An asparagine on one strand of the target, set between a glycine and a phenylalanine, is the residue this binder holds most persistently: four consecutive residues of the binder's third loop meet it in the starting design. The target is a bacterial DUF2958 domain-containing protein, and the binder is a nanobody of 125 residues. Structures and binding changes alike are computed, not measured; each change reflects how a structure prediction model scores that variant's interface. Whether any of these sequences binds in reality is unknown. Both chains are numbered sequentially from their first residue, not by an antibody scheme.

Target sequence: MGSQEECEDPILHVKFFTPDGGWTWYVVEGEPLPDRDYLFYGYVIGAEPEWGNFTLSELQSVRGKFNLPVERELWFEPTPFSVIEKRGY

Starting binder sequence: QVQLVESGGGVVQPGRSLRLSCAASGSTLNNYLMGWYRQAPGKQRELVASIIVRIDRTNYADSVKGRFTISRDNSKNTMYLQMNSLKPEDTAVYYCYALRLFSPSPPSPRGARYWGQGTQVTVSS

In silico complex, binder last:
């Protein structure tokens, strides 16, 4: 076992994706905002992979090439970031 | 780096109005969640109104909905909170707040959060 668990290898709890646009958002943590919105922090794979904040309402505003909305991956299980980083997605 | 300066606080009677201003400098705010938090003595800081600038989405806490309105003036890089029908329970220090949201260009920020110094609002008869 010997590998160090770092604070930079957080657990990803939720996955959102564009069915028609090649973007993926992984959620590490979140907090509610007023008016049924949420603030998320996580890992976003689009043009380049980046860490950042995003909101549920932003995700709801996104449409891909065929005007399809963002979807939540229903069967996504909590996954360490390092697992995703090795896969590239 | 973003700097936020609040103004417009004061002492008013119940039922009256105040308009808070938050002047931002150091960056354009298109990729930000902007908002107003308040903190009454002995209570936790709470978000009362916010705007997601890029998509023009506003959010309000139930306790202020219908009475408070958040808005922006892009030419002045300034956010406002119009507070109508003020109640004694609105008494608090109000803080301007900015949080960098993900942007595809330029690279994502490092979760920078910015706070103003606060402005006191007191509603008392």
């Amino acid at each position: 076992m010997g590998s160090q668990e770092e604070c930079e290898d957080p657990i990803l709890h939720v996955k959102f994706f564009t069915p028609d646009g090649g973007w993926t958002w992984y959620v590490v943590e979140g907090e509610p905002l007023p008016d049924r919105d949420y603030l998320f922090y996580g890992y976003v794979i689009g043009a380049e992979p980046e860490w950042g904040n995003f909101t549920l309402s932003e995700l709801q505003s996104v449409r891909g090439k065929f005007n399809l909305p963002v979807e939540r991956e229903l069967w996504f299980e909590p996954t360490p970031f390092s697992v995703i980083e090795k896969r590239g997605y | 780096q973003v700097q936020l300066v609040e103004s417009g606080g004061g002492v008013v009677q119940p039922g009256r109005s105040l308009r808070l201003s938050c002047a931002a400098s150091g960056s354009t705010l298109n990729n930000y969640l902007m908002g107003w938090y308040r903190q009454a003595p002995g209570k936790q800081r709470e978000l009362v109104a916010s705007i997601i600038v890029r998509i023009d989405r506003t959010n309000y806490a139930d306790s202020v909905k219908g009475r408070f309105t958040i808005s922006r003036d892009n030419s002045k890089n300034t956010m406002y909170l119009q507070m109508n029908s003020l109640k004694p329970e609105d008494t608090a220090v109000y803080y301007c707040y900015a949080l960098r949201l993900f942007s595809p260009s330029p690279p994502s920020p490092r979760g920078a959060r910015y706070w103003g110094q606060g402005t006191q609002v007191t509603v008392s008869s």

The asparagine is the target's Asn53. In the starting design, the binder's Leu99 and Leu101 pack against it, while Arg100 and Phe102 reach it with backbone hydrogen bonds. Phe102 also covers the target's Trp23, Val44 and Glu50. The second loop works elsewhere: Ile52 and Ile55 lie over a helix that includes the target's Ser57 and Glu58, and Arg57 and Asn59 reach toward the target's Pro34, Asp35 and Asp37. Framework residues help, with Tyr60 and Lys65 both engaging Asp35. Acidic side chains are common across the site. In what follows, the parent sequence is the best design so far, and each variant is judged against it.

The first variant places serine in place of Arg57, in the second loop, and leucine in place of Gly111, in the third. It is expected to be a much weaker binder, and the starting design remains the parent sequence. Arg57 hydrogen-bonds through its side chain to the backbone of the target's Asp35 and packs on the target's Ser57; Gly111 makes no lasting contact. The model finds no reliable placement for the variant, so its new contacts cannot be read. Serine is probably too short to replace arginine's reach, but the leucine may also contribute.

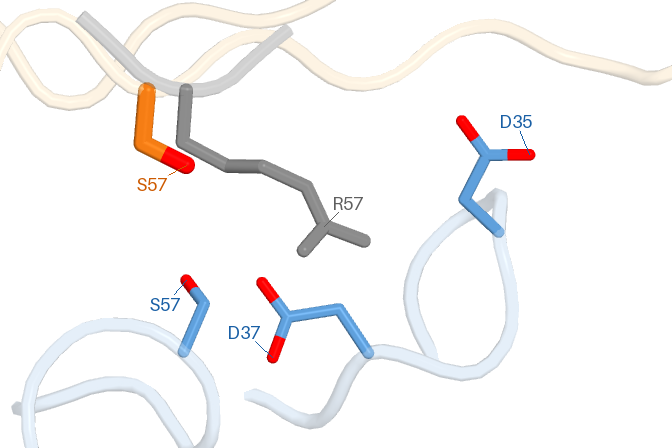
Serine (orange) in place of the binder's Arg57 (gray), near the target's Asp35, Asp37 and Ser57 (blue). The close-ups each come from a single predicted structure, whose polar contacts are dashed; the text counts only contacts that most of the models share.

Next, leucine in place of Phe102 is combined with glycine in place of Pro104, both in the third loop. Predicted binding is greatly improved, and both replacements enter the parent sequence. Leu102 gives up the target's Trp23 but still packs on Val44 and Glu50, adds Gly52, and keeps its backbone hydrogen bonds with Asn53. Position 104, which only grazed Trp23 as proline, now makes a backbone hydrogen bond to Glu50. A smaller side chain beside a more flexible residue may let the loop settle closer, though the two effects are not separated.

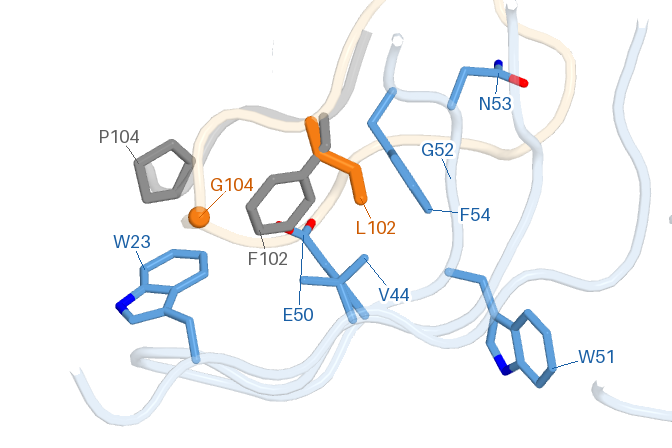
Leucine in place of Phe102 and glycine in place of Pro104, near the target's Trp23, Val44, Glu50, Trp51, Gly52, Asn53 and Phe54.

Tryptophan in place of Ile55 and phenylalanine in place of Leu102 make the following variant. It is far inferior by the score, and the parent sequence stands. Ile55 packs on the target's Ser57 and Glu58, and Leu102 on Val44, Glu50 and Gly52. No dependable pose emerges to show what replaces those contacts. Both new side chains are bulky aromatics, and a likely reading is that at least one does not fit.

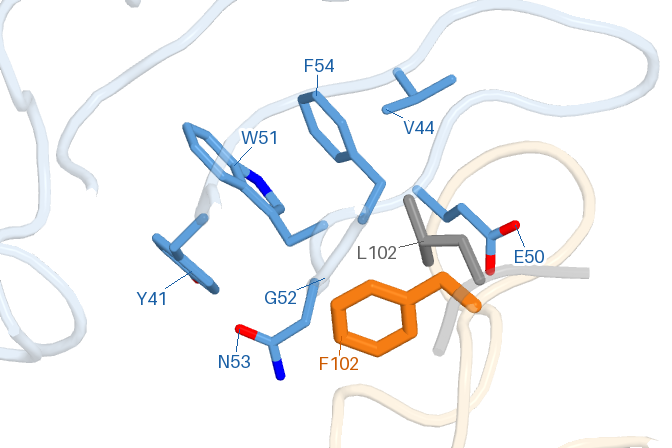
Phenylalanine in place of Leu102, laid onto the parent's pose, near the target's Tyr41, Val44, Glu50, Trp51, Gly52, Asn53 and Phe54.

Two neighbors change together in the next variant: phenylalanine in place of Leu101 and methionine in place of Leu102. The pair is predicted to be very harmful and is not kept. In the parent sequence Leu101 packs on the target's Asn53, and Leu102 covers Val44, Glu50 and Gly52. The variant's position on the target is too uncertain to compare. Both replacements stay apolar, so loss of greasy character is not the explanation; a change of shape or size may be, at either position.

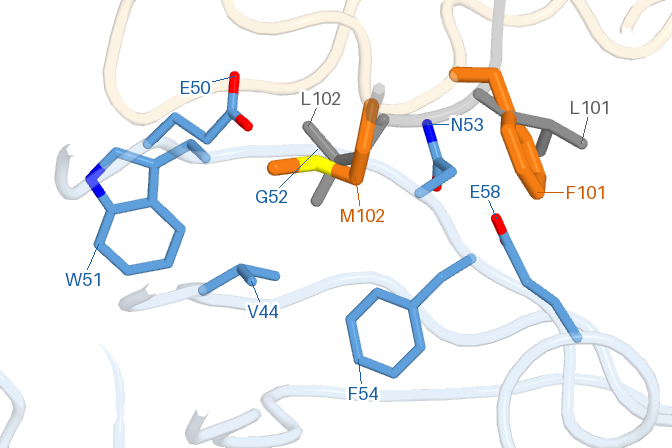
Phenylalanine in place of Leu101 and methionine in place of Leu102, near the target's Val44, Glu50, Trp51, Gly52, Asn53, Phe54 and Glu58.

With alanine in place of Arg100 and proline in place of Leu101, predicted binding is sharply reduced, and the parent sequence is unchanged. Arg100 has only a glancing contact with the target's Asn53 here, whereas Leu101 packs on it. The model again offers no trustworthy arrangement. Proline restricts the backbone, which could disturb a stretch that must lie along Asn53, but the loss of the arginine cannot be ruled out as a cause.

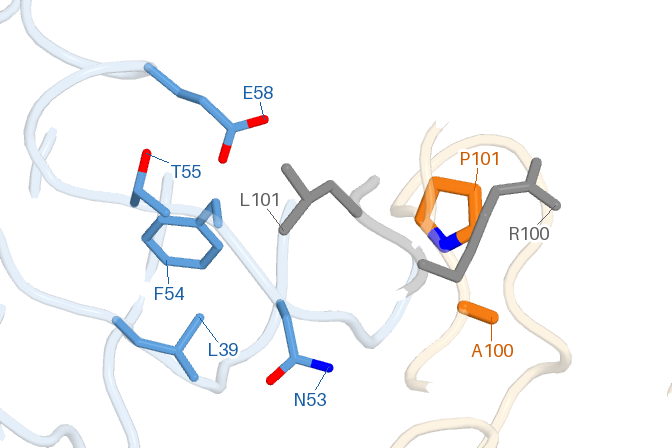
Alanine in place of Arg100 and proline in place of Leu101, near the target's Leu39, Asn53, Phe54, Thr55 and Glu58.

Tyrosine in place of Arg57 now joins phenylalanine in place of Gly104. This variant is expected to be a far weaker binder, so neither replacement is carried on. Arg57 supplies the side-chain hydrogen bond to the backbone of the target's Asp35, and Gly104 the backbone hydrogen bond to Glu50. How the altered loops would sit is left unresolved. Phenylalanine puts a large ring where glycine has no side chain at all, which may crowd the loop, yet this variant alone cannot assign the loss.

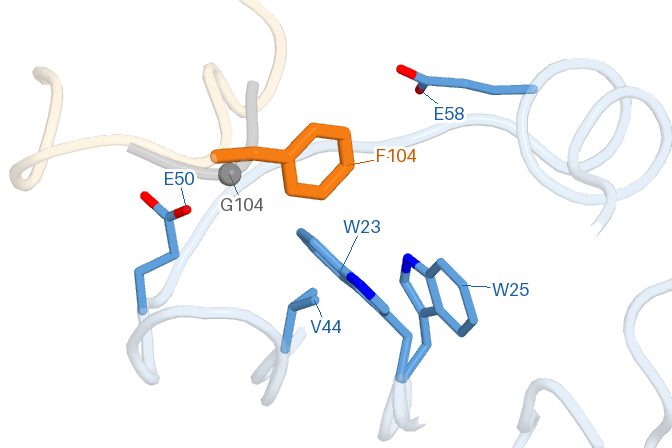
Phenylalanine in place of Gly104, near the target's Trp23, Trp25, Val44, Glu50 and Glu58.

Asparagine in place of Ile55 and arginine in place of Pro106 come next. The variant is much inferior by the score, and the parent sequence holds. Ile55 had packed on the target's Ser57 and Glu58, and Pro106 on Glu50; neither new residue keeps a stable contact. The damage spreads, as Ile52 no longer packs on Glu58 and Arg57 loses its hydrogen bond to the backbone of Asp35. Asparagine is polar and offers less apolar surface than isoleucine, a plausible part of the loss. Arginine's charge might have been expected to suit Glu50, but no such pairing appears.

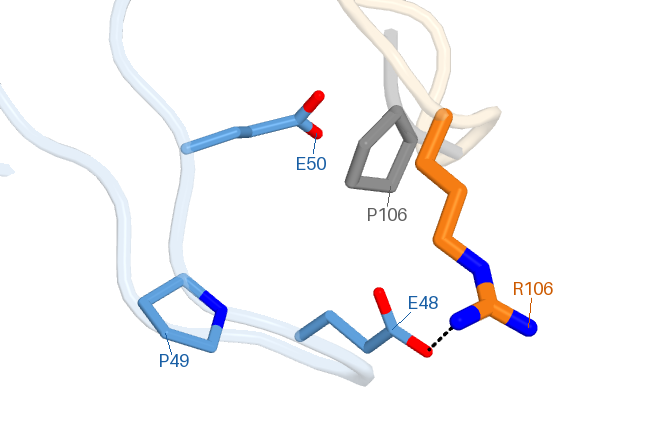
Arginine in place of Pro106, near the target's Glu48, Pro49 and Glu50.

The next variant carries tyrosine in place of Arg57 and histidine in place of Pro106. Predicted binding is essentially unchanged, so the pair is harmless but is not adopted. Tyr57 still packs on the target's Ser57 but lacks the hydrogen bond to Asp35, His106 only skims Glu50, and Ile55 no longer packs on Ser57. In exchange, the binder's Ser108 forms backbone hydrogen bonds with Trp51 and a side-chain one to the backbone of Asn53, and Pro109 adds a backbone hydrogen bond to Asn53. Gains and losses may simply offset. Since tyrosine at position 57 is tolerated here, Phe104 becomes the likelier culprit in the earlier variant that shared it.

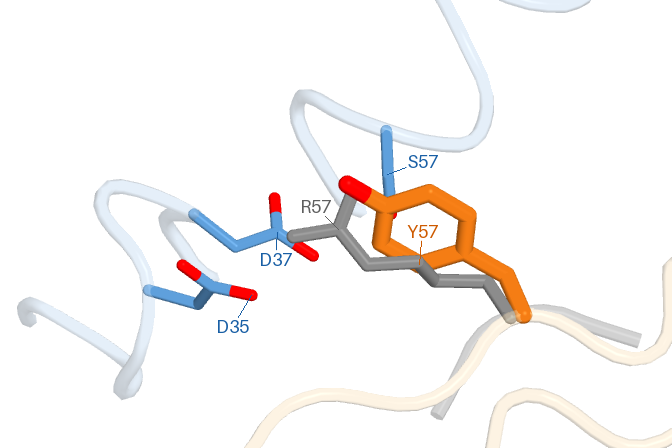
Tyrosine in place of Arg57, near the target's Asp35, Asp37 and Ser57.

Threonine in place of Ile52 and valine in place of Leu99 trim one side chain in each of two loops. The variant is predicted to be a stronger binder, and both replacements join the parent sequence. Thr52 lets go of the target's Thr55 but still packs on Glu58, and Val99 keeps both Leu39 and Asn53. Elsewhere, the binder's Leu33, in the first loop, now packs on the target's Leu33 and Leu39, and Ser108 hydrogen-bonds through its side chain to the backbone of Asn53. Slimmer side chains may allow this closer fit, but the share of each is unknown.

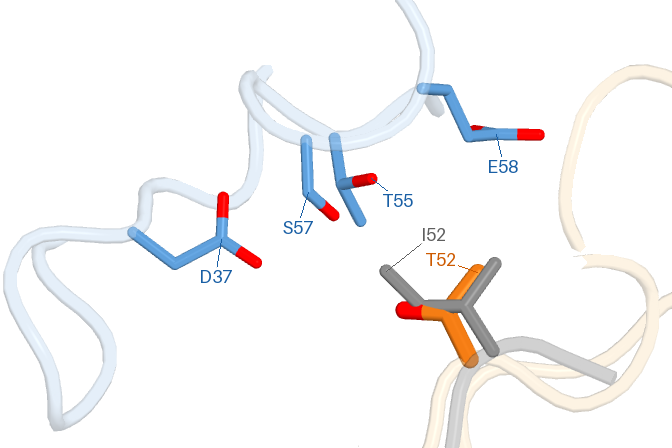
Threonine in place of Ile52, near the target's Asp37, Thr55, Ser57 and Glu58.

Tyrosine in place of Leu101 and aspartate in place of Ser108 are tried together. The outcome is a large predicted loss, and the parent sequence stays put. Leu101 now packs on the target's Thr55 as well as Asn53, while Ser108 packs on Gly52 and bonds to the backbone of Asn53. The variant yields no pose firm enough to interpret. Tyrosine is larger and more polar than leucine, and aspartate brings a negative charge to a site already rich in acids; either could be at fault.

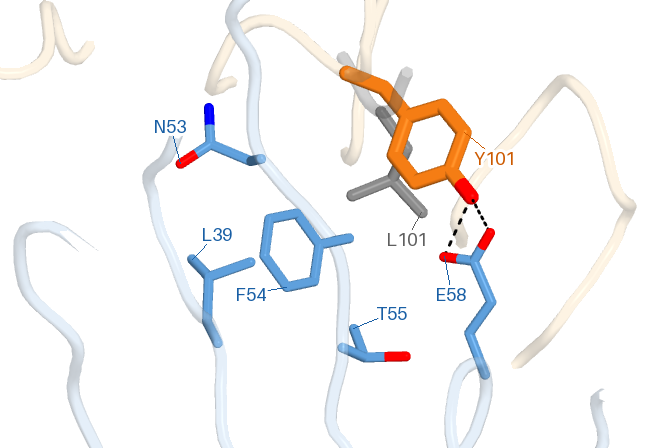
Tyrosine in place of Leu101, near the target's Leu39, Asn53, Phe54, Thr55 and Glu58.

Arginine in place of Thr52 accompanies glutamine in place of Ser108 in the next variant, which is expected to bind far more weakly and is set aside. Thr52 packs on the target's Glu58, and an arginine there might seem well matched to that acid by charge. The prediction does not bear this out, and without a settled pose the contacts cannot say why. Both incoming side chains are much longer than those they replace, so crowding is one possibility.

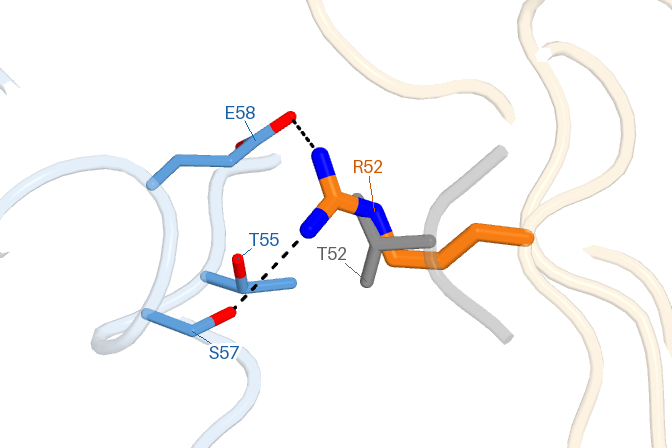
Arginine in place of Thr52, near the target's Thr55, Ser57 and Glu58.

Phenylalanine in place of Asn59 and glycine in place of Ser108 form a variant that is greatly inferior by the score; the parent sequence is retained. Asn59 packs on the target's Pro34 and Asp35 and hydrogen-bonds to Asp37. Phe59 keeps the packing but not the bond, and Gly108 has no stable contact. Also gone are Tyr60's backbone hydrogen bond and Lys65's salt bridge, both to Asp35, and Pro109's bond to Asn53. Neither new side chain can hydrogen-bond, which probably matters in so polar a setting.

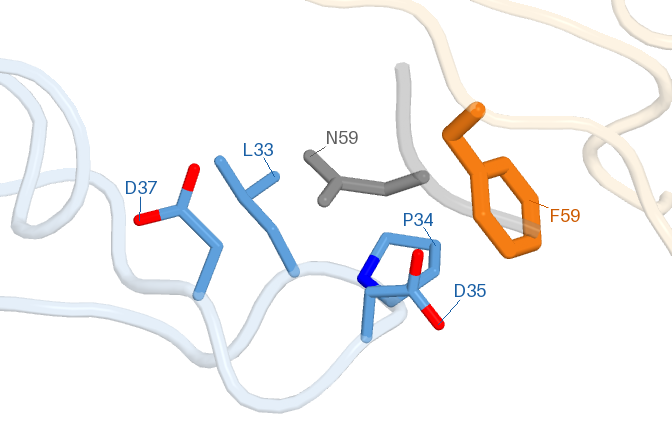
Phenylalanine in place of Asn59, near the target's Leu33, Pro34, Asp35 and Asp37.

With valine in place of Thr58 and histidine in place of Asn59, predicted binding is reduced, plainly though not drastically, and the parent sequence remains. Position 58 only brushes the target's Asp35 before and after. His59 actually gains contacts: it packs on Leu33, Pro34, Asp35 and Asp37, and hydrogen-bonds to both aspartates and to the backbone of Pro34. Against this, the binder's Leu33 loses the target's Leu33, and Arg57 and Tyr60 lose their hydrogen bonds to Asp35. The larger histidine may displace its neighbors, so a busier residue need not mean a better interface.

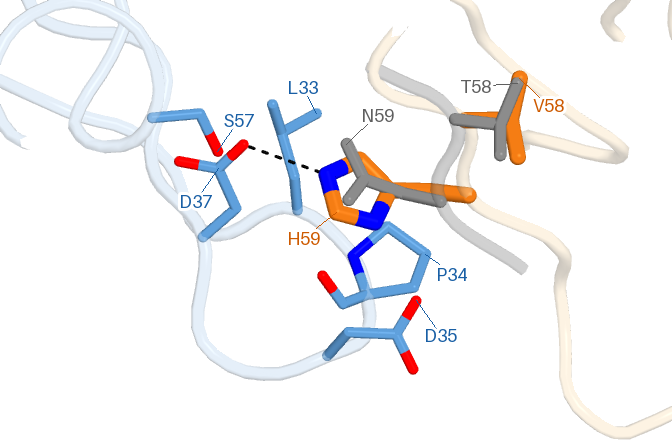
Valine in place of Thr58 and histidine in place of Asn59, near the target's Leu33, Pro34, Asp35, Asp37 and Ser57.

Glutamine in place of Thr52 and glycine in place of Arg110 are predicted to be harmful together, and neither is kept. Gln52 hydrogen-bonds to the target's Thr55 and Ser57 and packs on Thr55, but no longer on Glu58. Arg110 had made a salt bridge with Glu29, packed on Glu5, Glu29 and Tyr41, and bonded to the backbone of Gln4 and Glu5; glycine supplies none of this. Arg57, Ser108 and Pro109 also lose hydrogen bonds. Removing a positive charge that faces an acid is a reasonable explanation, although the glutamine may share the blame.

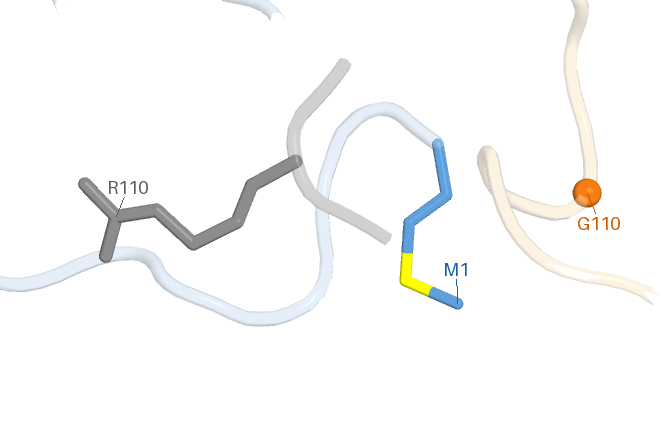
Glycine in place of Arg110, with the parent binder laid onto the variant's pose, near the target's Met1.

Phenylalanine in place of Leu102 returns, this time with arginine in place of Gly104. The variant is predicted to be a much weaker binder, leaving the parent sequence as it was. Phe102 still packs on the target's Val44 and Glu50 and keeps its backbone hydrogen bonds with Asn53, but misses Gly52. Arg104 merely touches Glu50, as glycine did, despite the opposite charge. Ser108 and Pro109 both lose their hydrogen bonds to Asn53. Two bulkier side chains may push this part of the loop away.

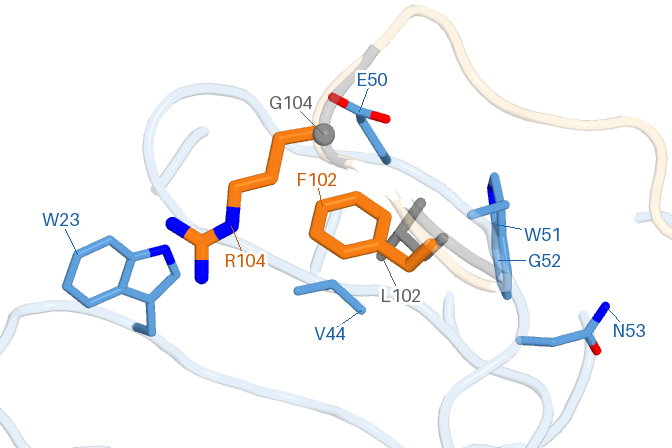
Phenylalanine in place of Leu102 and arginine in place of Gly104, near the target's Trp23, Val44, Glu50, Trp51, Gly52 and Asn53.

Arginine in place of Asn59 is paired with tyrosine in place of Leu101. By the score this variant is far inferior, and the parent sequence does not change. Asn59 holds the target's Pro34, Asp35 and Asp37, and Leu101 packs on Asn53 and Thr55. Arginine's charge should in principle suit the two aspartates, but the model reaches no convincing pose in which to check. Both replacements are larger than the originals, and the contacts cannot tell which one costs more.

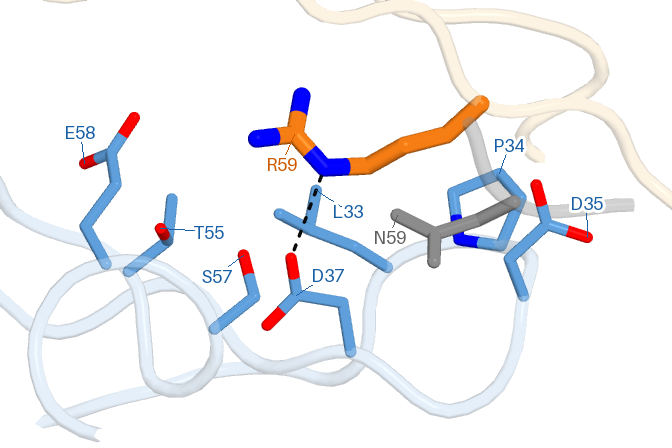
Arginine in place of Asn59, near the target's Leu33, Pro34, Asp35, Asp37, Thr55, Ser57 and Glu58.

Phenylalanine in place of Leu102 and proline in place of Gly104 bring back the starting residues at both positions. Predicted binding is reduced, and the leucine and glycine stay. Phe102 regains the target's Trp23 alongside Val44 and Glu50, and Pro104 packs on Trp23 too, but Gly52 is lost, as are the hydrogen bonds of Ser108 and Pro109 to Asn53. Extra aromatic contact seems not to repay those losses, perhaps because the bulkier pair holds the loop less closely.

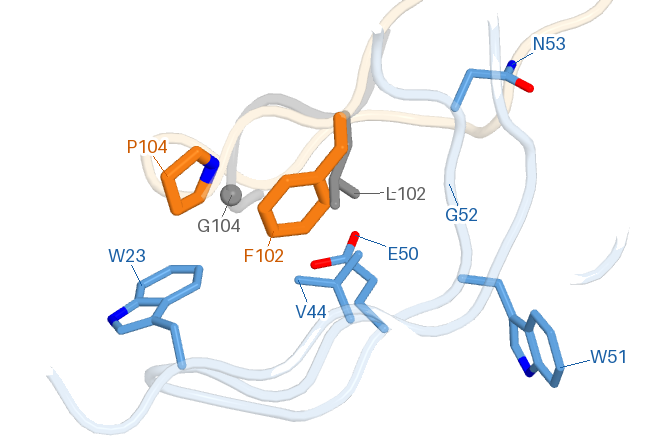
Phenylalanine in place of Leu102 and proline in place of Gly104, near the target's Trp23, Val44, Glu50, Trp51, Gly52 and Asn53.

The last variant has serine in place of Leu101 and asparagine in place of Arg113. It is predicted to be severely harmful, and the parent sequence is kept. Leu101 packs on the target's Asn53 and Thr55, and Arg113 forms a salt bridge with Glu31. The model commits to no clear pose for the variant. Serine gives up apolar surface and asparagine gives up a positive charge, so both changes could plausibly weaken the interface.

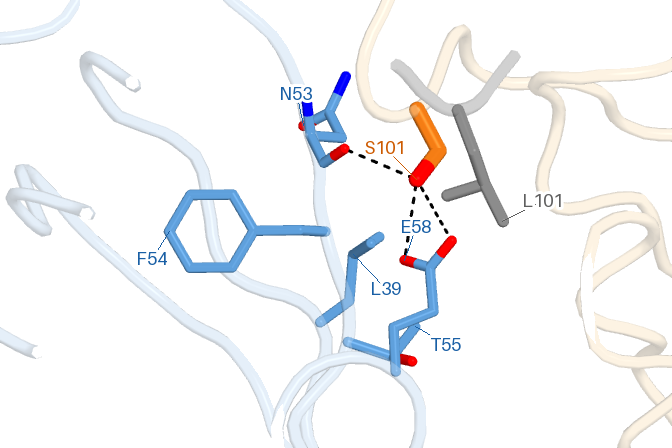
Serine in place of Leu101, near the target's Leu39, Asn53, Phe54, Thr55 and Glu58.

The best design overall is therefore the parent sequence that has stood since threonine and valine entered at positions 52 and 99. It differs from the start at four positions, Thr52, Val99, Leu102 and Gly104, and is predicted to be a much stronger binder than the starting design.

Final binder sequence: QVQLVESGGGVVQPGRSLRLSCAASGSTLNNYLMGWYRQAPGKQRELVASITVRIDRTNYADSVKGRFTISRDNSKNTMYLQMNSLKPEDTAVYYCYAVRLLSGSPPSPRGARYWGQGTQVTVSS

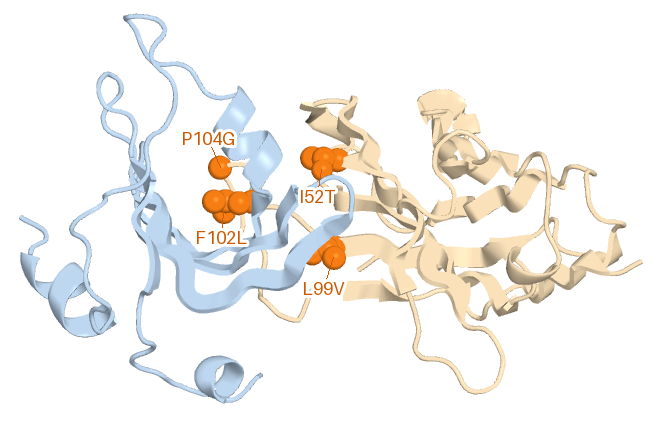
The whole final complex, with the target in pale blue, the binder in pale orange, and the side chains that differ from the start as orange spheres.

What the predictions favor is a third loop that lies close along the target's Asn53. Position 101 calls for leucine: phenylalanine, tyrosine, proline and serine all accompany large losses, though always beside a second replacement. Position 102 also favors leucine, since every variant with phenylalanine or methionine there scores worse, again in pairs. Position 104 seems to want glycine, with phenylalanine, arginine and proline all in weaker variants. Valine suits position 99, though its benefit is not separated from that of Thr52. Serine is the best residue seen at position 108, where a short side chain can bond to the backbone of Asn53; aspartate, glutamine and glycine all appear in losing pairs.

In the second loop, a small threonine at position 52 and an apolar isoleucine at position 55 suit the helix around the target's Glu58. Asparagine at position 59 appears to balance packing with a hydrogen bond to Asp37, and larger replacements do not improve on it. Position 57 is more forgiving, at least toward tyrosine when histidine sits at position 106. At the edge of the site, Arg110 and Arg113 offer positive charge to Glu29 and Glu31, and are probably worth keeping, although neither was tested alone. Tyr60 and Lys65, which hold Asp35, were never replaced.

The main things to avoid are bulk in the third loop near Glu50 and Gly52, polar substitutes for the leucine at position 101, and the assumption that an added charge or an extra contact must help. Arginine near Glu50 or Glu58 brings no predicted gain, and histidine at position 59 makes more contacts in a variant that scores worse.